Minibinder variants against a Methylovulum psychrotolerans phosphatase-domain protein

The target was the tyrosine specific protein phosphatases domain-containing protein of Methylovulum psychrotolerans.

Target sequence: MQAYPLLISGLPNSDTLQVWQKNGIRCLLNVSGIDIFELYPDYNLAAFTVAQFTFADIFTLAPPVEATALADSDLGSLYVQLTDSHQRQALLAAVQCLQAQLQNRIPTSVFCHRGQGRSPLVAAAAYQHFYQETGQQAIARILAQHRPAVFTRLSLSALHWCASQLPT

Starting binder: MSIFEKILKYLAPEYKIPDDVLKEMLKEYKESIKESDEFESSFVDGKGRERILRIKGNEARLLT

Structure prediction before any mutation:
């Protein structure tokens, strides 16, 4: 049985990239909005497949909430109300990219700047579809794997919205 | 309206930011983004704690 090494992280430094390459990471999914080709000019990033998606870091500004808040009836509209279609499509594209890596068993690191908001959200949305699990189950999986993750009402709203946009 | 302007309005009830403080923060933000991708502003939340909102490019952080 092949392992599914999905790493969830903050922004790597060159030493981290070297460790990832040595350990078999093949795909870098950058959701930090910082172009890593400009950030690491001395690292040969051609060793990786690199995908980059930019959307705003809005998910950790309010206090964290329990995953049970996913049951709140007004949750689905919050993310849509606060964002535009460009922001939402970038998030969805990142989630779809990660889903493709998981489906193809490609070892991937998904990372944002601090590893707290954007990358855990993308991972949770992809896990929800890949493992055919609830949002609560996906969040529990992320928190067990990556303790720095923070989920707020806005991130739960975005997770709910992503689920509504993806084919079942 | 930028996503961070909408976020500031959303945060105001969460942190009980007075309307006059919110208006000044929005004004400062709009002026700041004309010349820089960096914005920082402080406020006192409804629990009396000083908070610092920092926005740089697409990054946002709430500090204490």
């Amino acid at each position: 049985m092949q392992a599914y090494p999905l790493l969830i992280s903050g922004l790597p430094n060159s030493d981290t990239l070297q460790v990832w390459q040595k350990n078999g990471i093949r795909c870098l999914l950058n959701v930090s909005g910082i172009d890593i080709f400009e950030l690491y000019p001395d690292y040969n990033l051609a060793a990786f497949t690199v995908a980059q998606f930019t959307f705003a870091d809005i998910f950790t500004l309010a206090p964290p909430v329990e995953a049970t808040a996913l049951a709140d009836s007004d949750l689905g509209s919050l993310y849509v109300q606060l964002t535009d279609s460009h922001q939402r499509q970038a998030l969805l594209a990142a989630v779809q990219c990660l889903q493709a890596q998981l489906q193809n068993r490609i070892p991937t690191s998904v990372f944002c700047h601090r590893g707290q908001g954007r990358s855990p959200l993308v991972a949770a949305a992809a896990y929800q579809h890949f493992y055919q699990e609830t949002g609560q189950q996906a969040i529990a999986r992320i928190l067990a794997q990556h303790r720095p993750a923070v989920f707020t009402r806005l991130s739960l709203s975005a997770l709910h919205w992503c689920a509504s946009q993806l084919p079942t | 309206m930028s996503i961070f302007e909408k976020i500031l309005k959303y945060l105001a009830p969460e942190y009980k930011i007075p309307d006059d403080v919110l208006k000044e923060m929005l004004k400062e933000y709009k002026e700041s983004i004309k010349e820089s991708d960096e914005f920082e502003s402080s406020f006192v939340d409804g629990k009396g704690r000083e908070r610092i909102l920092r926005i740089k490019g697409n990054e946002a952080r709430l500090l204490t």

All structures and binding outcomes here came from computation, and none was measured.

The first variant was I3F/F4W/L63K. In the binder's first helix, Ile3 touched target Ala56, Ile58, Thr83 and Gln87, and Phe4 shared the Ala56 and Ile58 contacts; Leu63, on the third strand, had no steady partner. With these swaps, the target was predicted to be held more tightly, and the variant became the parent. Phe3 traded target Gln87 for Leu82, Trp4 kept its predecessor's partners, Lys63 stayed free, and binder Tyr10 gained target Ala62 and Leu154. Larger rings may have covered this hydrophobic patch better.

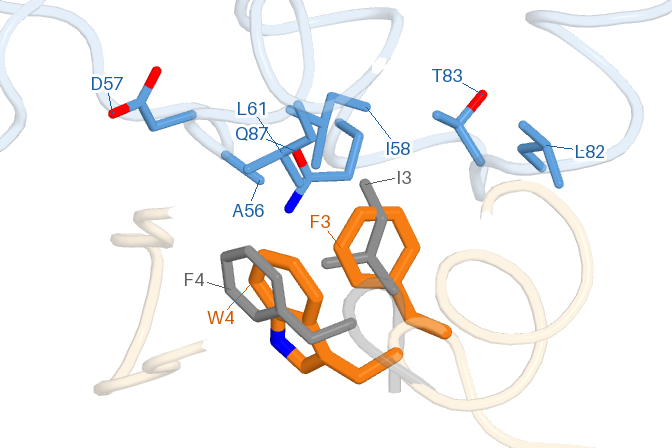
I3F and F4W near target Ala56, Ile58 and Leu82, with old side chains gray, new ones orange and target residues blue. Dashes in these pictures mark polar contacts in a single prediction; the text counts only contacts that most of the models share.

I7L/E59Y changed helix residue Ile7, which lay against target Ile58 and Leu82, and strand residue Glu59, which formed a salt bridge with target Arg118 beside the like-charged Asp57. Predicted binding was far weaker than the parent's. Leu7 exchanged target Leu82 for Leu61, Tyr59 hydrogen-bonded to the target's Ser32 backbone, and contacts with target Ala56 and Arg114 lapsed elsewhere. Losing the Arg118 link may have contributed.

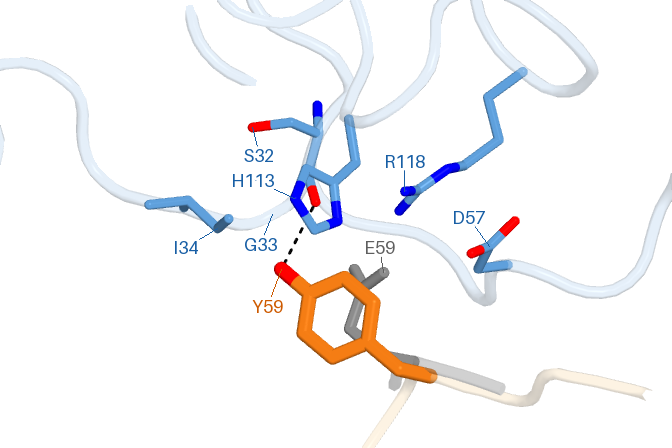
E59Y with target Ser32, Asp57 and Arg118.

L11V/K56D replaced helix residue Leu11, in contact with target Leu61 and Ala62, and Lys56, which had no lasting contact from the second strand. Computed binding dropped sharply. Val11 reached only target Leu61, Asp56 stayed free, and binder Tyr10 lost target Ala62, although Glu59 gained a salt bridge to target Arg114. Valine was perhaps too short, and it also suits helices less well.

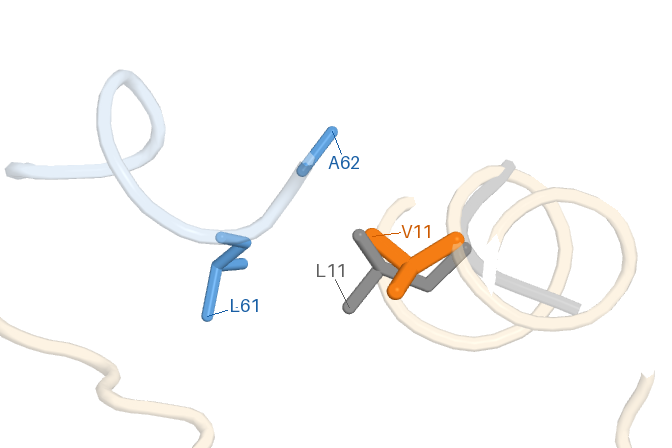
L11V with target Leu61 and Ala62.

In Y15N/E59Q, the outgoing Tyr15 had hydrogen-bonded to the target's Leu61 backbone and touched Leu61, Ala62 and Pro63, while Glu59 sat between target Asp57 and Arg118. The pair was expected to strengthen binding, and became the parent. Asn15 kept only the hydrogen bond, binder Tyr10 and Leu11 lost target Ala62, and Tyr10 also lost target Leu154. Gln59 hydrogen-bonded to target Arg118 and the Ser32 backbone. Its neutral amide plausibly retained Arg118 without repelling Asp57, though neither swap was tested alone.

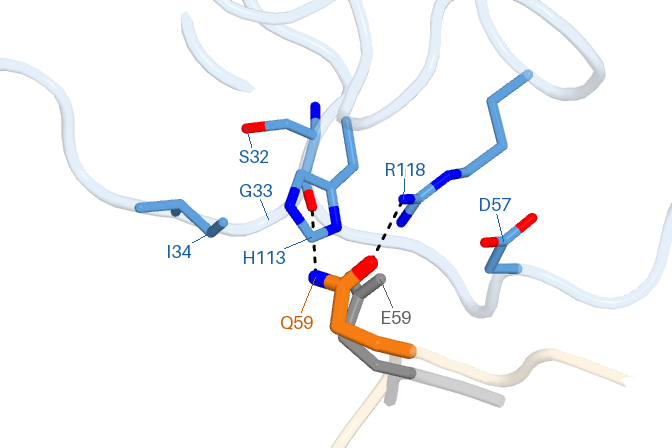
E59Q with target Ser32, Asp57 and Arg118.

Next came Y10V/N15I/L62I. Helix residue Tyr10 rested on target Leu78 and Leu82, Asn15 bonded to the target's Leu61 backbone, and strand residue Leu62 grazed that same leucine. The model predicted a much weaker hold and could not place the binder reliably. Valine lacks tyrosine's reach and isoleucine has no hydrogen-bonding side chain, so either loss could have mattered.

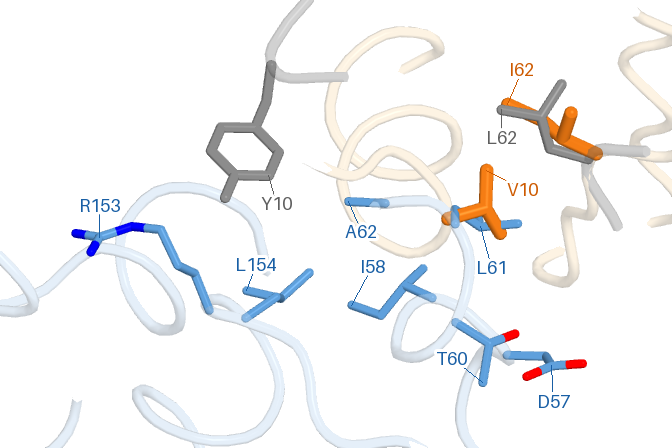
Y10V and L62I overlaid on the parent's pose, near target Leu61, Ala62 and Leu154.

I7V/L11F altered Ile7, which met target Ile58 and Leu82, and Leu11, which met target Leu61. Modelled binding was weaker than the parent's. Val7 kept its partners, Phe11 added target Ala62 and Leu154, and binder Glu14 also reached Ala62. These added contacts did not explain the decline, though the smaller valine may have fitted less snugly.

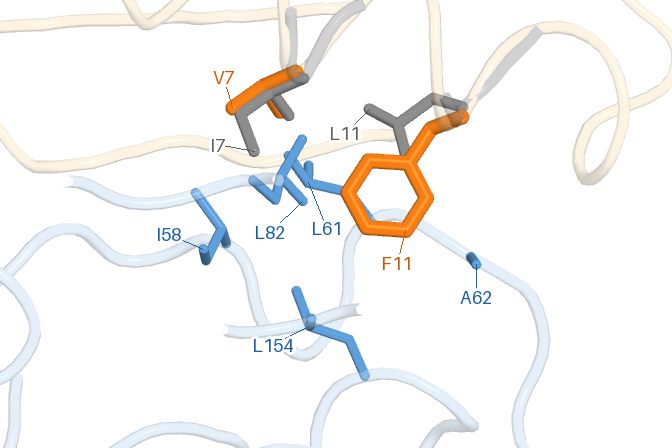
I7V and L11F with target Ile58, Leu61, Leu82 and Leu154.

E14K/A60T involved helix residue Glu14, which only brushed target Ala62, Pro63 and Arg153, and strand residue Ala60, which sat against target Leu61. Predicted binding fell steeply, leaving no dependable pose. Lysine may have been repelled by target Arg153, or threonine may have crowded a space suited to a methyl group.

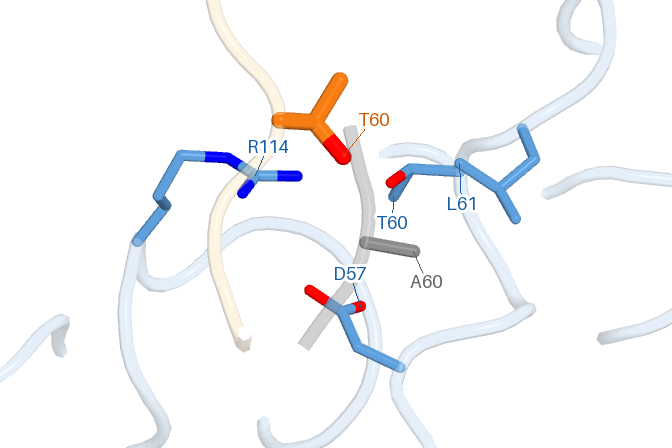
A60T overlaid on the parent's pose, with target Asp57, Thr60 and Leu61.

In K6R/L11K, the old Lys6 had lightly touched target Gln81 and Leu82, and Leu11 had covered target Leu61. The swaps were expected to weaken binding greatly, and the binder's position became uncertain. Since arginine preserved the charge at position 6, the likelier cause was a charged lysine against a hydrophobic surface.

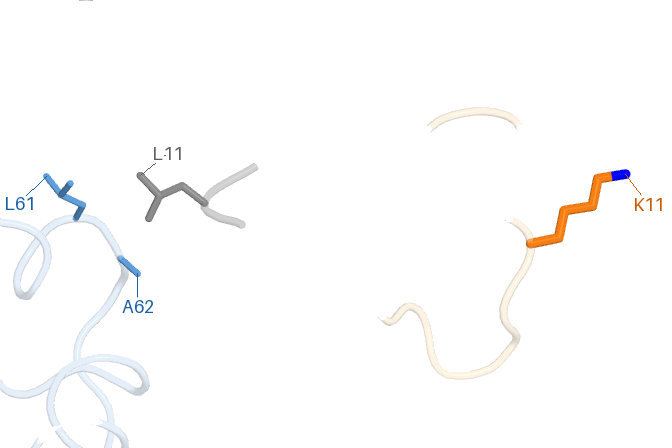
L11K overlaid on the parent's pose, with target Leu61 and Ala62.

F3A/K6E swapped Phe3, then touching target Ala56, Ile58 and Thr83, and Lys6, at the fringe of target Gln81 and Leu82. The predicted grip was far looser, and no trustworthy complex emerged. Removing the ring probably left the hydrophobic patch uncovered, although the charge reversal could have contributed.

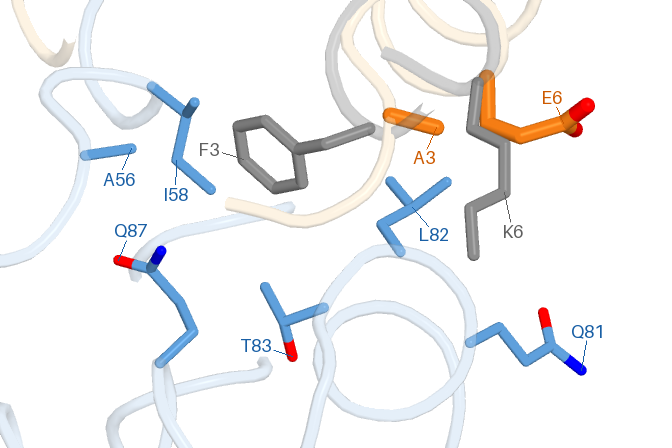
F3A and K6E with target Ala56, Ile58, Gln81 and Leu82.

F3Y/L62A added a hydroxyl to the ring facing target Ala56, Ile58 and Thr83, and shortened the leucine skimming target Leu61. Computed binding was much weaker than the parent's, with the pose unresolved. The hydroxyl may have been buried without a partner, or Leu62 may have supported the binder's own fold.

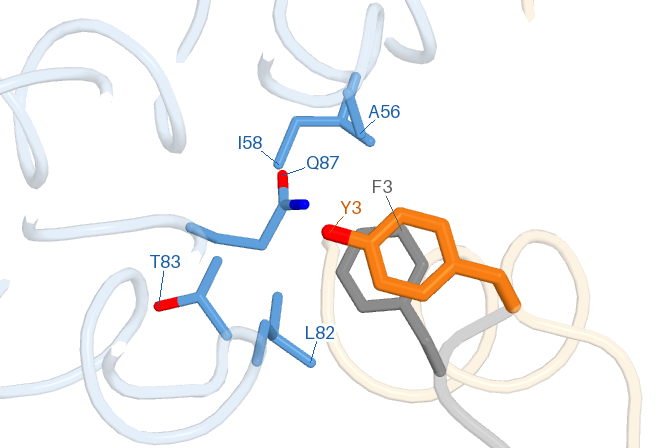
F3Y with target Ala56, Ile58 and Thr83.

F3V/I7A/L62F shrank the helix residues that together covered target Ala56, Ile58, Leu82 and Thr83, and enlarged the strand residue bordering target Leu61. Modelled binding went down heavily. Val3 lost target Ala56 and Ala7 lost target Leu82. Phe62 settled against target Leu61, while binder Trp4 gained target Asp57 and binder Asn58 made a backbone hydrogen bond to target Arg118. These gains apparently could not offset the thinner helix face.

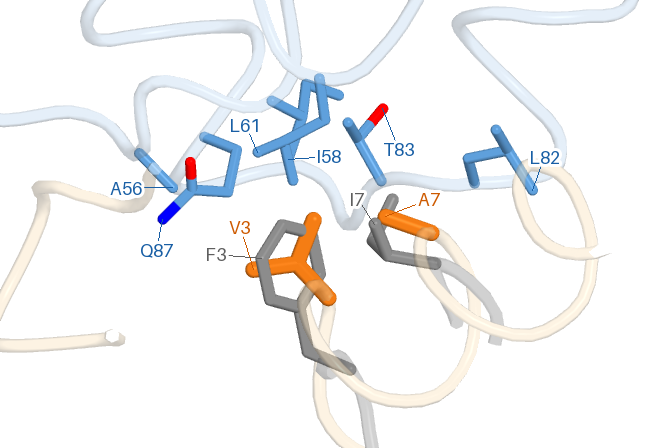
F3V and I7A with target Ala56, Ile58 and Leu82.

Q59L/R61L replaced Gln59, hydrogen-bonded to target Ser32 and Arg118, and its strand neighbour Arg61, which lay against target Arg114 despite their like charges. The prediction was a large loss of binding. The new leucine at 59 touched only target His113, and the one at 61 still met target Arg114. The lost hydrogen bonds probably outweighed any relief from repulsion.

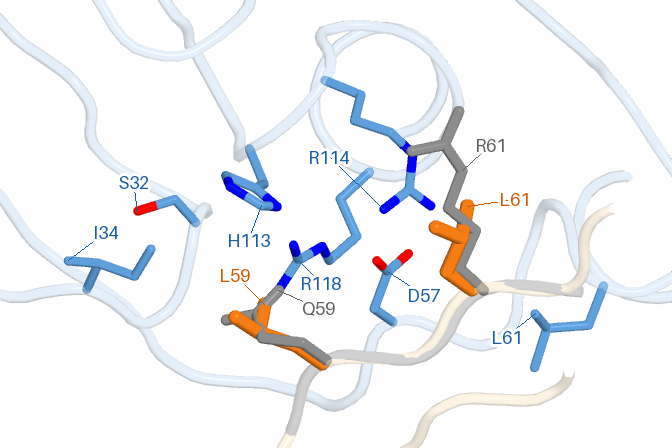
Q59L and R61L with target Ser32, His113, Arg114 and Arg118.

F3Y/Q59I changed both the ring on target Ala56, Ile58 and Thr83 and the amide bonded to target Ser32 and Arg118. The target was predicted to be held far more weakly, in no well-defined arrangement. Isoleucine could not supply those hydrogen bonds, but tyrosine at position 3 remained a suspect too.

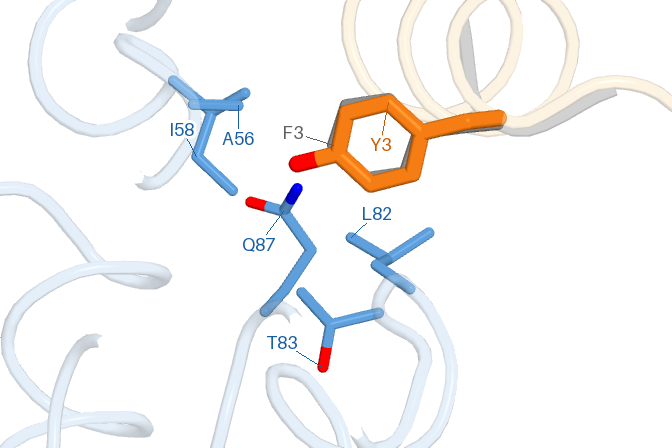
F3Y with target Ile58, Leu82 and Gln87.

I7K/N15S exchanged Ile7, lying on target Ile58 and Leu82, and Asn15, bonded to the target's Leu61 backbone. Expected binding was far below the parent's, and the model found no convincing placement. Burying lysine among hydrophobic residues was probably costly, and serine may have been too short for the hydrogen bond.

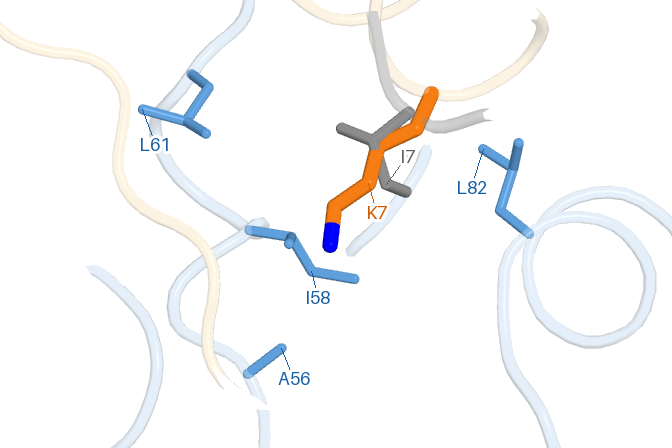
I7K with target Ile58, Leu61 and Leu82.

F3K/K27E/Q59E replaced Phe3 on target Ala56, Ile58 and Thr83, Lys27 in the second helix with no regular partner, and Gln59 at target Ser32 and Arg118. Predicted binding declined greatly. Lys3 kept only target Ala56, which binder Trp4 lost, and Glu27 stayed free. Glu59 bonded to target His113 and regained the Arg118 salt bridge, again close to Asp57. Losing the ring and restoring that repulsion may both have hurt.

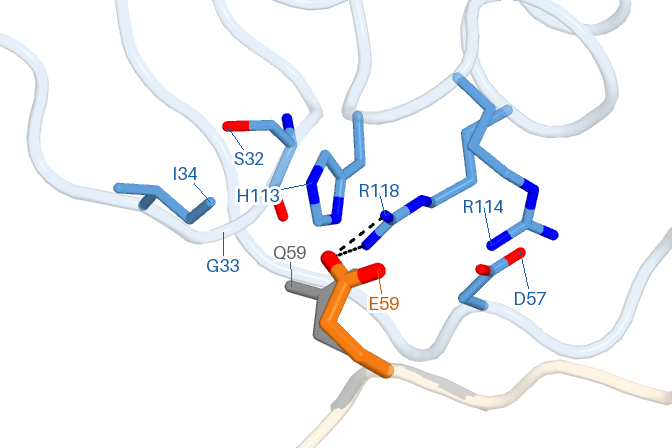
Q59E with target Asp57, His113 and Arg118.

In N58L/L62N, the old loop residue Asn58 had touched target Ala56 and made a backbone-to-backbone hydrogen bond with target Asp57, while Leu62 had slight contact with target Leu61. The pair was expected to weaken binding severely, and its docking was uncertain. Asparagine can adopt turn geometries that leucine disfavors, so the loop may have shifted; a polar residue at 62 could also have unsettled the strand.

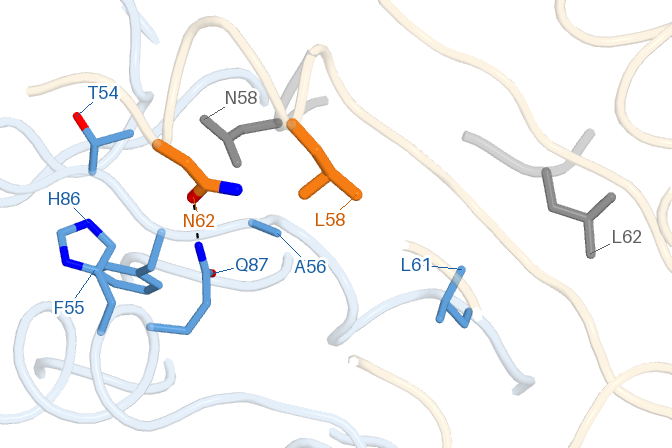
N58L and L62N with target Thr54, Ala56 and Leu61.

P13E/K30R changed Pro13 in the first helix and Lys30 in the second, neither in steady contact with the target. A tighter hold was predicted, and the swaps were kept. The new side chains also stayed off the interface, but binder Phe3 gained target Leu82, Tyr10 gained target Leu154, and Glu14 gained target Ala62. The effect was presumably indirect, perhaps because removing proline let the helix settle.

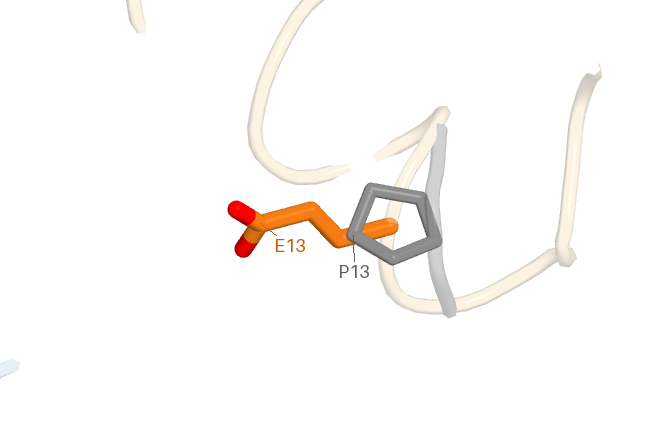
P13E, with no target residue near enough to be drawn.

That variant was the best overall, carrying I3F/F4W/P13E/Y15N/K30R/E59Q/L63K. It had a confidently modelled interface and was predicted to bind far better than the starting binder.

Final binder: MSFWEKILKYLAEENKIPDDVLKEMLKEYRESIKESDEFESSFVDGKGRERILRIKGNQARLKT

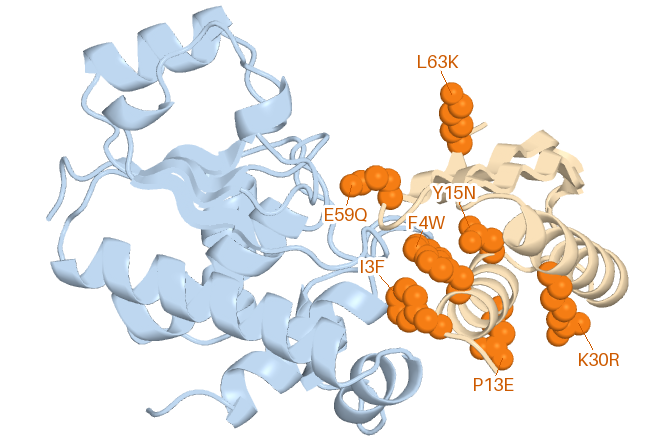
The whole final complex, with the target pale blue, the binder pale orange and side chains differing from the start as orange spheres.

The predictions favored a large hydrophobic face on the binder's first helix: Phe3 and Trp4 over target Ala56 and Ile58, Ile7 against target Ile58 and Leu82, Tyr10 on target Leu78, Leu82 and Leu154, and Leu11 on target Leu61. Around it, they favored Asn15 bonding to the target's Leu61 backbone, Asn58 pairing with the target's Asp57 backbone, a neutral Gln59 reaching target Ser32 and Arg118, and a small Ala60 alongside Leu62 against target Leu61.

They disfavored smaller residues at binder positions 3, 7, 10 and 11, lysine at 3, 7 or 11, tyrosine at 3, and hydrophobic or acidic replacements for Gln59. Because every variant combined swaps, each of these preferences remained an inference.